# Fitting a minibinder to an iron dependent repressor

Our starting design was a 64-residue helical minibinder, with its first two helices lying against an iron dependent repressor from Eubacteriales.

The target: MANRIALTAANIRYLLALKTLEKEGAGTRSVDIASSLGLSKPSVHNMMNTFTEMGLVSKNAYGAAFLTELGNETANRYVRYYDSVEGLLKGSFPGAGDVGSATCYLLAEMPEASLEALCRRTEAGKAE

The starting binder: MEEEEEERELFRRRARIVVKVLKRVFGVSEEDVDNLLKFVFELLGYDGDTEEFKKEIKKILKEI

Here is the predicted structure of the unmutated complex.
Amino acid sequence: MANRIALTAANIRYLLALKTLEKEGAGTRSVDIASSLGLSKPSVHNMMNTFTEMGLVSKNAYGAAFLTELGNETANRYVRYYDSVEGLLKGSFPGAGDVGSATCYLLAEMPEASLEALCRRTEAGKAE
Amino acid sequence: MEEEEEERELFRRRARIVVKVLKRVFGVSEEDVDNLLKFVFELLGYDGDTEEFKKEIKKILKEI
Repeated sequence: MANRIALTAANIRYLLALKTLEKEGAGTRSVDIASSLGLSKPSVHNMMNTFTEMGLVSKNAYGAAFLTELGNETANRYVRYYDSVEGLLKGSFPGAGDVGSATCYLLAEMPEASLEALCRRTEAGKAE
Repeated sequence: MEEEEEERELFRRRARIVVKVLKRVFGVSEEDVDNLLKFVFELLGYDGDTEEFKKEIKKILKEI
């Protein structure tokens, strides 16, 4: 079995939304994800089923979605990647429209090793 | 020597993907070639010859 899960741009959008919306002990309802992303409840439901199959999400007794340990580890890595790539895009293409989509598409196409290297360069510059 | 060529080819493949994404989502054009070059090199961490890839980026921008 592969050690890393391949993520689509859509997967990344949803995973980051889950990380942003998570609440300690309460989880995240599908309606909140749908509102956050401007998507239909059926689309969110389908992605949560996909994430459950991938081991990224589980649901509690009240139907709220929780990031699993794997889900949290994955999301934490992609938050760092997203911030670095988004920052570079905004700096390079000021006034560009849908930076969020471009960021997620780039994240899906790049190996994590390249994203890790970028984050190290970006974080070093920011600390100065 | 073979290691340098492999690194250069890998960079080319990744750069093509990045440019295609930016064309699709941002609508970048030949007017943006210099910004695209700088962005791609910074994103991928490549410190090679930029003029070689400028022609490649222009070619990609003409594709549909």

Residues numbered up to 64 here are the binder's, and higher ones are the target's. Helix 1 ran past Pro111, Glu109, Leu106 and Tyr105, and set Phe26 among Leu89, Phe93, Ala96, Val99 and Ala102. Helix 2 covered Leu88 and Phe93 and reached Arg121. All structures and outcomes were computed, with no affinity measurements behind them.

## 1. Positions 35, 39 and 42

We began with asparagine 35 to aspartate, phenylalanine 39 to leucine and glutamate 42 to arginine. Asn35 had touched Phe93, Phe39 had spanned Leu88, Leu89, Ser92, Phe93 and Leu106, and Glu42 had made a backbone hydrogen bond to Arg121.

Together, the edits were predicted to disfavor binding. The smaller Leu39 no longer reached Leu106, a plausible cost, though the edits were not separated.

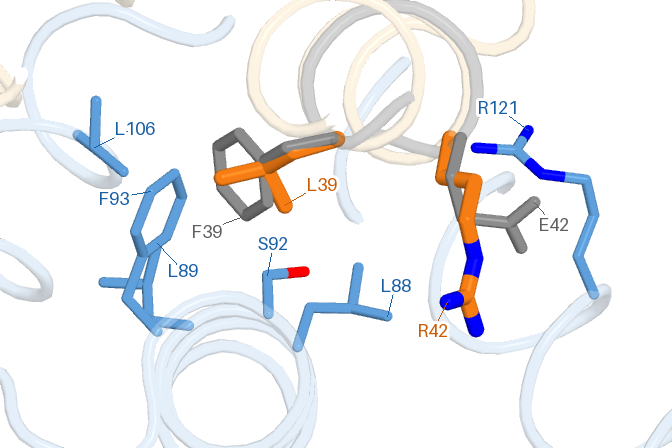
Phenylalanine 39 to leucine and glutamate 42 to arginine near Leu88, Phe93, Leu106 and Arg121, with old side chains gray, new ones orange and target residues blue. Throughout, dashed lines are the polar contacts of just the one model drawn; the text counts only contacts that most of the models share.

## 2. Positions 43 and 45

Next came leucine 43 to methionine and glycine 45 to alanine. Leu43 had rested on Leu88 and Met110, with a backbone hydrogen bond to Arg121, which Gly45 only grazed.

This variant was expected to roughly keep the affinity of the current lead, still the starting design. Met43 met Val85 and Leu106 instead, apparently trading one hydrophobic fit for another.

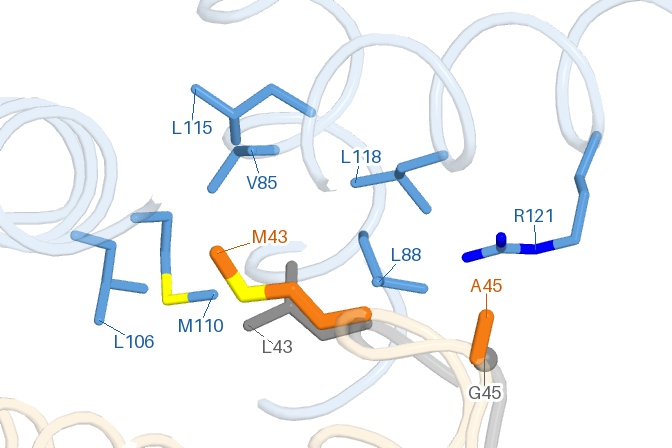
Leucine 43 to methionine and glycine 45 to alanine, with Val85, Leu88, Leu106, Met110 and Arg121.

## 3. Position 17

Here the edit was isoleucine 17 to valine, where helix 1 leaned on Glu109.

Neither design was clearly the better predicted binder. Valine still reached Glu109, so the extra carbon seemed dispensable.

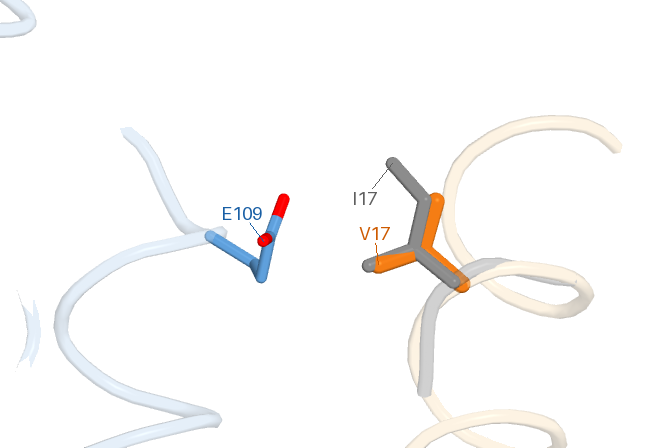
Isoleucine 17 to valine beside Glu109.

## 4. Position 43

This variant changed leucine 43 to glutamate, at the contact with Leu88 and Met110.

Swapped into the current lead, it severely impaired predicted binding. No reliable pose emerged, probably because burying a carboxylate among hydrophobic side chains is costly, even with Arg121 nearby.

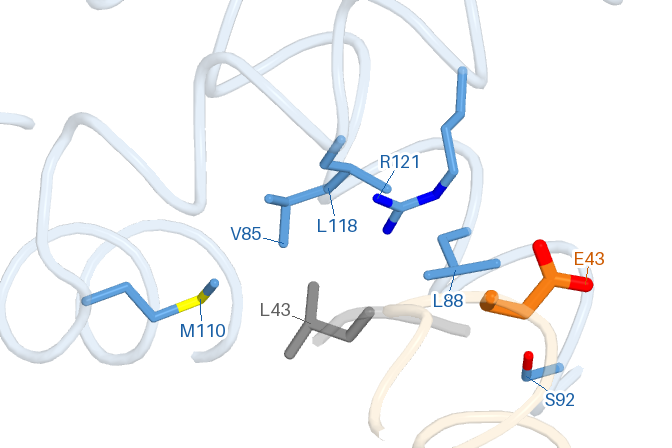
Leucine 43 to glutamate, laid onto the earlier pose near Val85, Leu88, Met110 and Arg121.

## 5. Positions 25 and 43

Valine 25 to tyrosine came with leucine 43 to phenylalanine. Val25 had touched Ala102 and Tyr105, while Leu43 lay on Leu88 and Met110.

The pair was about binding-neutral in the model. Tyr25 added Ser101 and a backbone-to-backbone hydrogen bond with Asp98, and Phe43 touched Val85, Leu106, Met110 and Leu118. Arg14, however, lost its hydrogen bond to Ser114, so gains and losses may have cancelled.

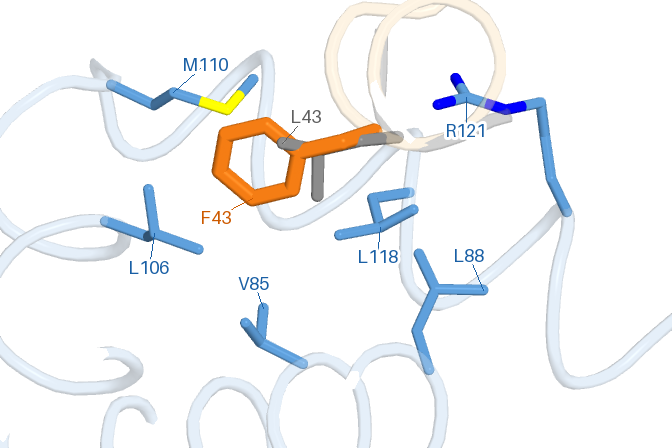
Leucine 43 to phenylalanine among Val85, Leu106, Met110 and Leu118.

## 6. Position 21

Then we had valine 21 to isoleucine, against Tyr105 and Leu106.

The variant was predicted to gain affinity, and it became the current lead. Ile21 kept both partners, while Val25 picked up Asp98 and Leu43 picked up Val85. The extra carbon probably gave a snugger hydrophobic fit.

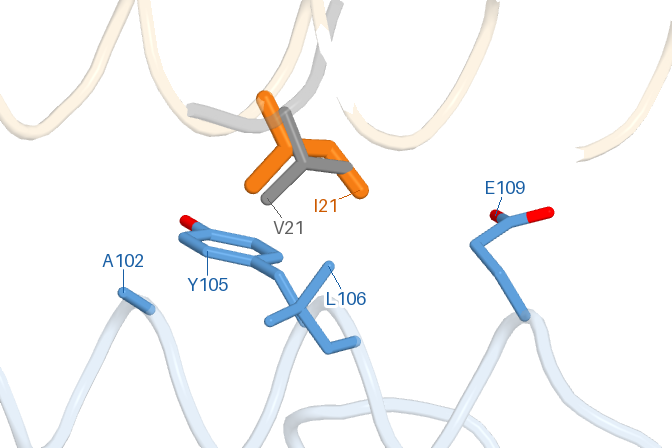
Valine 21 to isoleucine beside Tyr105 and Leu106.

## 7. Position 42

Glutamate 42 to arginine now appeared alone. In the current lead, Glu42 touched Leu88 and bonded to Arg121 through the backbone.

The prediction favored neither design. Both contacts survived the charge reversal, suggesting that charge mattered little here and that the first variant's trouble lay at 35 or 39.

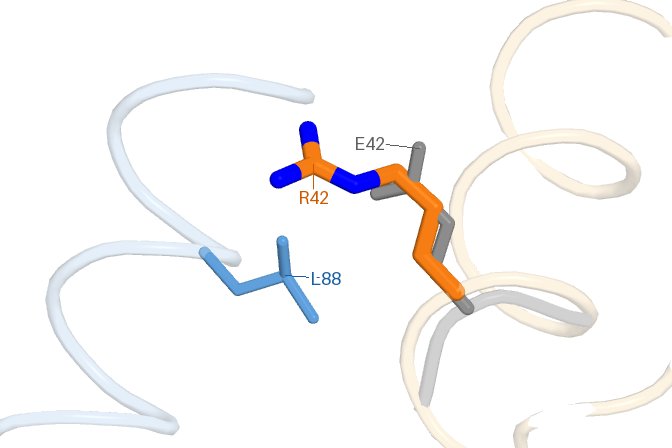
Glutamate 42 to arginine beside Leu88.

## 8. Positions 14 and 21

Arginine 14 to lysine was paired with isoleucine 21 to phenylalanine. Arg14 had rested on Pro111, and Ile21 on Tyr105 and Leu106.

The change impaired modelled binding. Lys14 held no stable contact. Phe21 added Ala102, but Val25 came away from Asp98, Ala102 and Tyr105, as though the ring crowded it out. Either edit could have been responsible.

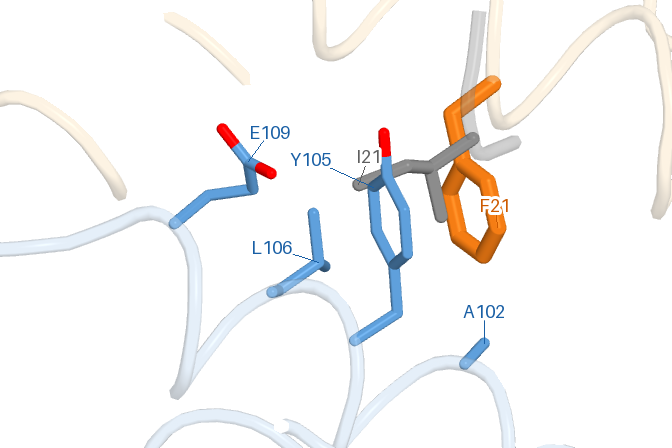
Isoleucine 21 to phenylalanine near Ala102, Tyr105 and Leu106.

## 9. Position 43

The next edit was leucine 43 to arginine, where the current lead touched Val85, Leu88 and Met110.

It disfavored binding in the prediction. Arg43 kept Leu88 and made a backbone hydrogen bond to Arg121, but gave up Val85 and Met110, and Glu42 lost its contacts. This patch seemed to dislike either charge.

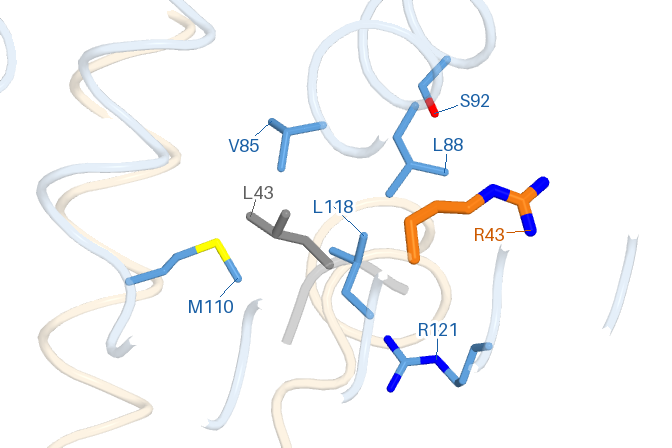
Leucine 43 to arginine near Val85, Leu88, Met110 and Arg121.

## 10. Positions 26, 36 and 42

This variant combined phenylalanine 26 to leucine, leucine 36 to phenylalanine and glutamate 42 to aspartate. Phe26 had filled the pocket between Leu89 and Ala102, Leu36 had touched Phe93, and Glu42 had met Leu88 and Arg121.

It was predicted to lose affinity. Leu26 fell short of Leu89 and Phe36 only brushed Phe93, while Asp42 kept its partners. Looser packing around Phe93 was a likely cause.

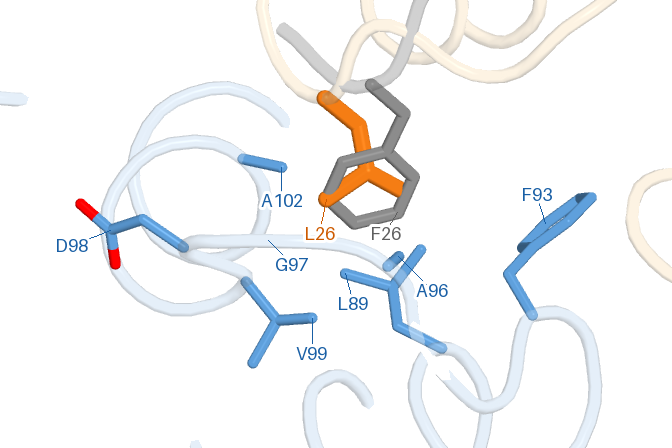
Phenylalanine 26 to leucine among Leu89, Phe93, Ala96, Val99 and Ala102.

## 11. Positions 17, 28 and 42

Isoleucine 17 to valine returned, with valine 28 to isoleucine and glutamate 42 to leucine. The old residues had touched Glu109, Phe93, and Leu88 with Arg121, respectively.

Of the two designs, the better predicted binder was the current lead. All those contacts persisted, leaving the result unexplained.

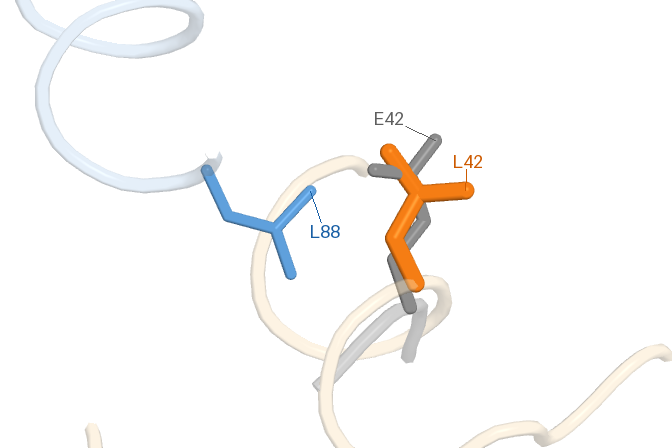
Glutamate 42 to leucine beside Leu88.

## 12. Positions 2 and 40

Glutamate 2 to serine came with valine 40 to isoleucine. Neither old residue had consistently touched the target.

The pair boosted predicted binding and was carried forward into the current lead. The new residues also stayed off the target, so contacts offered no explanation. Ile40 might have improved the binder's own packing.

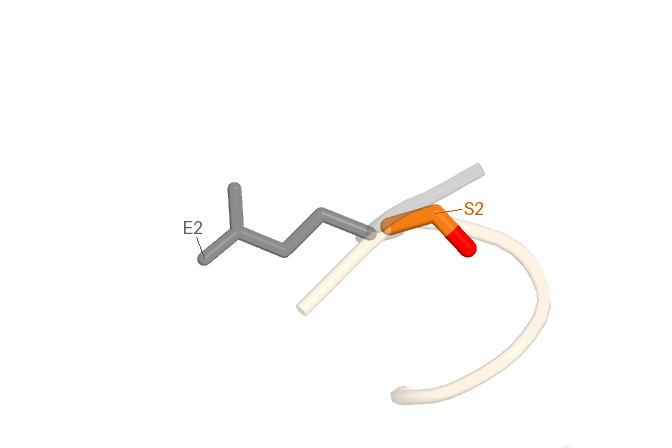
Glutamate 2 to serine, with no target residue close enough to draw.

## 13. Positions 10, 14 and 20

Along helix 1 came leucine 10 to tyrosine, arginine 14 to isoleucine and lysine 20 to arginine. Only Arg14 had held a steady contact, with Pro111.

The set was computed to favor binding, and this variant became the current lead. Tyr10 hydrogen-bonded to Ser114, Ile14 covered Met110 and Pro111, and Arg20 formed a salt bridge with Glu109. Each suited its partner's chemistry, but none could be credited alone.

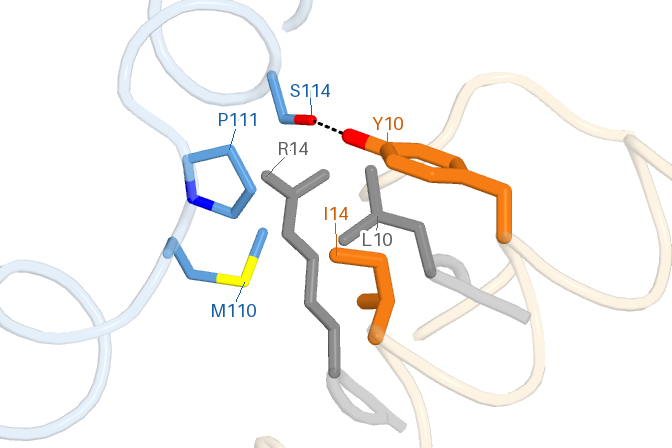
Arginine 14 to isoleucine and leucine 10 to tyrosine, with Met110, Pro111 and Ser114.

## 14. Positions 50, 57 and 63

In helix 3, the edits were threonine 50 to aspartate, isoleucine 57 to alanine and glutamate 63 to glutamine. None of these positions had engaged the target.

The variant was expected to lose a great deal of affinity. The new residues made no lasting target contacts either. Perhaps Ala57 hollowed out the binder's core, but the interface gave no answer.

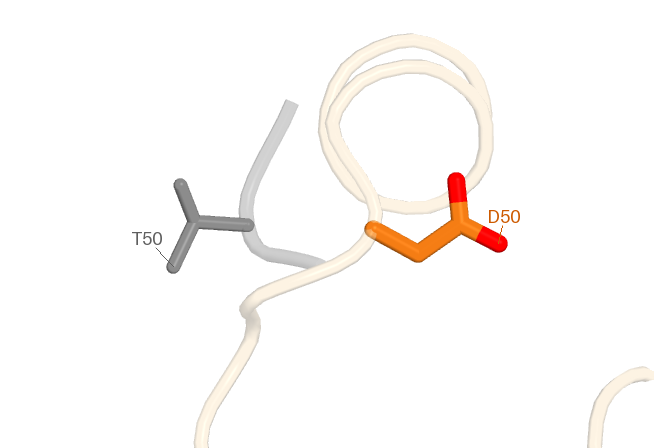
Threonine 50 to aspartate, with the old binder laid onto the new pose and no target residue close enough to draw.

## 15. Positions 28 and 60

Valine 28 to alanine was joined by isoleucine 60 to valine. Val28 had touched Phe93 from a loop, while Ile60 sat off the interface.

The current lead was the better modelled binder. Ala28 let go of Phe93, Ile14 left Met110 and Pro111, and the Arg20 salt bridge disappeared. Trimming these side chains may have shifted helix 1.

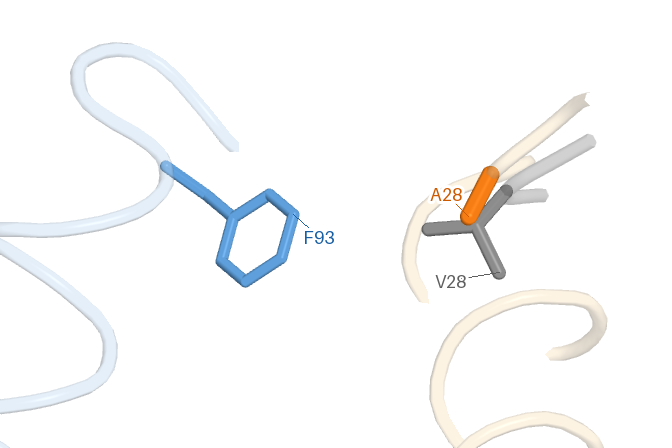
Valine 28 to alanine beside Phe93.

## 16. Position 26

We then saw phenylalanine 26 to histidine, in the pocket of Leu89, Phe93, Ala96, Val99 and Ala102.

This edit greatly impaired predicted binding. His26 retained only Ala96, hydrogen-bonding to its backbone, and the Arg20 salt bridge was lost. A polar ring apparently could not replace broad hydrophobic packing.

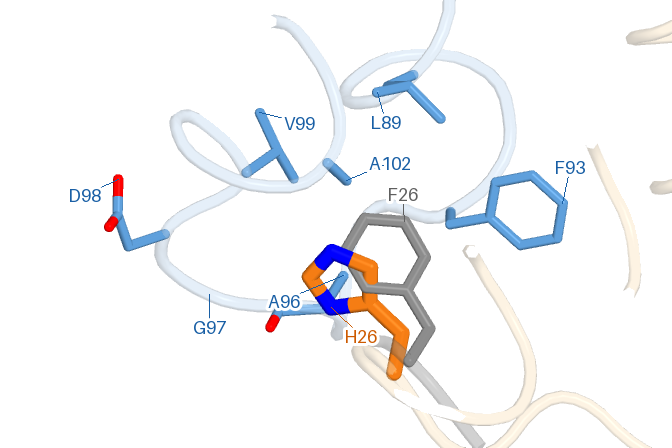
Phenylalanine 26 to histidine near Leu89, Phe93, Ala96, Val99 and Ala102.

## 17. Positions 20 and 22

Arginine 20 to tyrosine came with leucine 22 to methionine. Arg20 had paired with Glu109, and Leu22 had touched Leu89 and Phe93.

The edits were predicted to strongly disfavor binding. Met22 kept its partners, but Tyr20 found none, and Ile14 and Arg24 lost their contacts. Removing the salt bridge may have loosened helix 1, although methionine could have contributed.

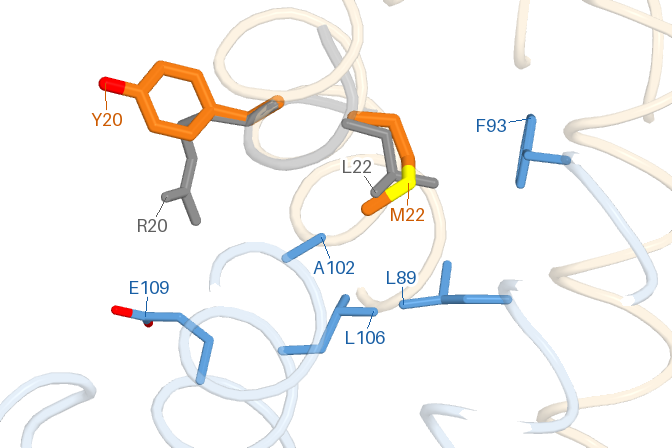
Leucine 22 to methionine and arginine 20 to tyrosine, with Leu89, Phe93 and Glu109.

## What this target wants

The best design was variant 13, carrying Ser2, Tyr10, Ile14, Arg20, Ile21 and Ile40. It was predicted to bind far better than the start, with a confidently modelled interface.

Its sequence: MSEEEEEREYFRRIARIVVRILKRVFGVSEEDVDNLLKFIFELLGYDGDTEEFKKEIKKILKEI

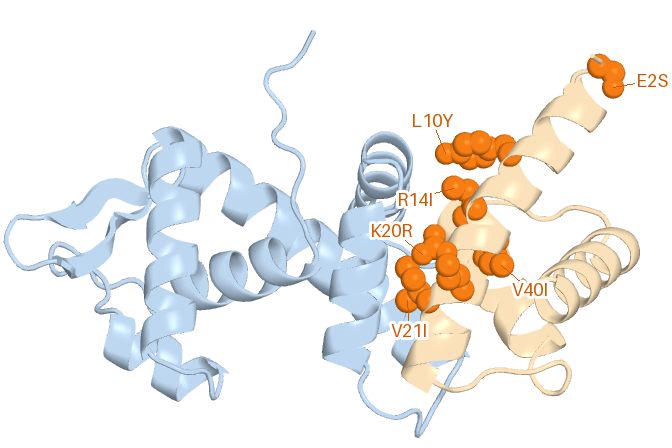
The final complex, with the target pale blue, the binder pale orange and side chains that differ from the start as orange spheres.

The predictions favored a hydrophobic center: phenylalanine at 26 and 39, with Leu22, Val28 and Leu36 around the target's Phe93. Against Tyr105 and Leu106, isoleucine at 21 beat valine. Position 43 wanted a hydrophobic side chain, with methionine and phenylalanine tolerated in paired edits. Along helix 1, the favored combination was Tyr10 bonding to Ser114, Ile14 on Met110 and Pro111, and Arg20 pairing with Glu109. Position 17 accepted valine, and 42 accepted either charge.

The predictions argued against a charge at 43 or histidine at 26. Less directly, since those edits came in groups, they warned against shrinking hydrophobic side chains, whether around Phe93 or in the binder's own third helix.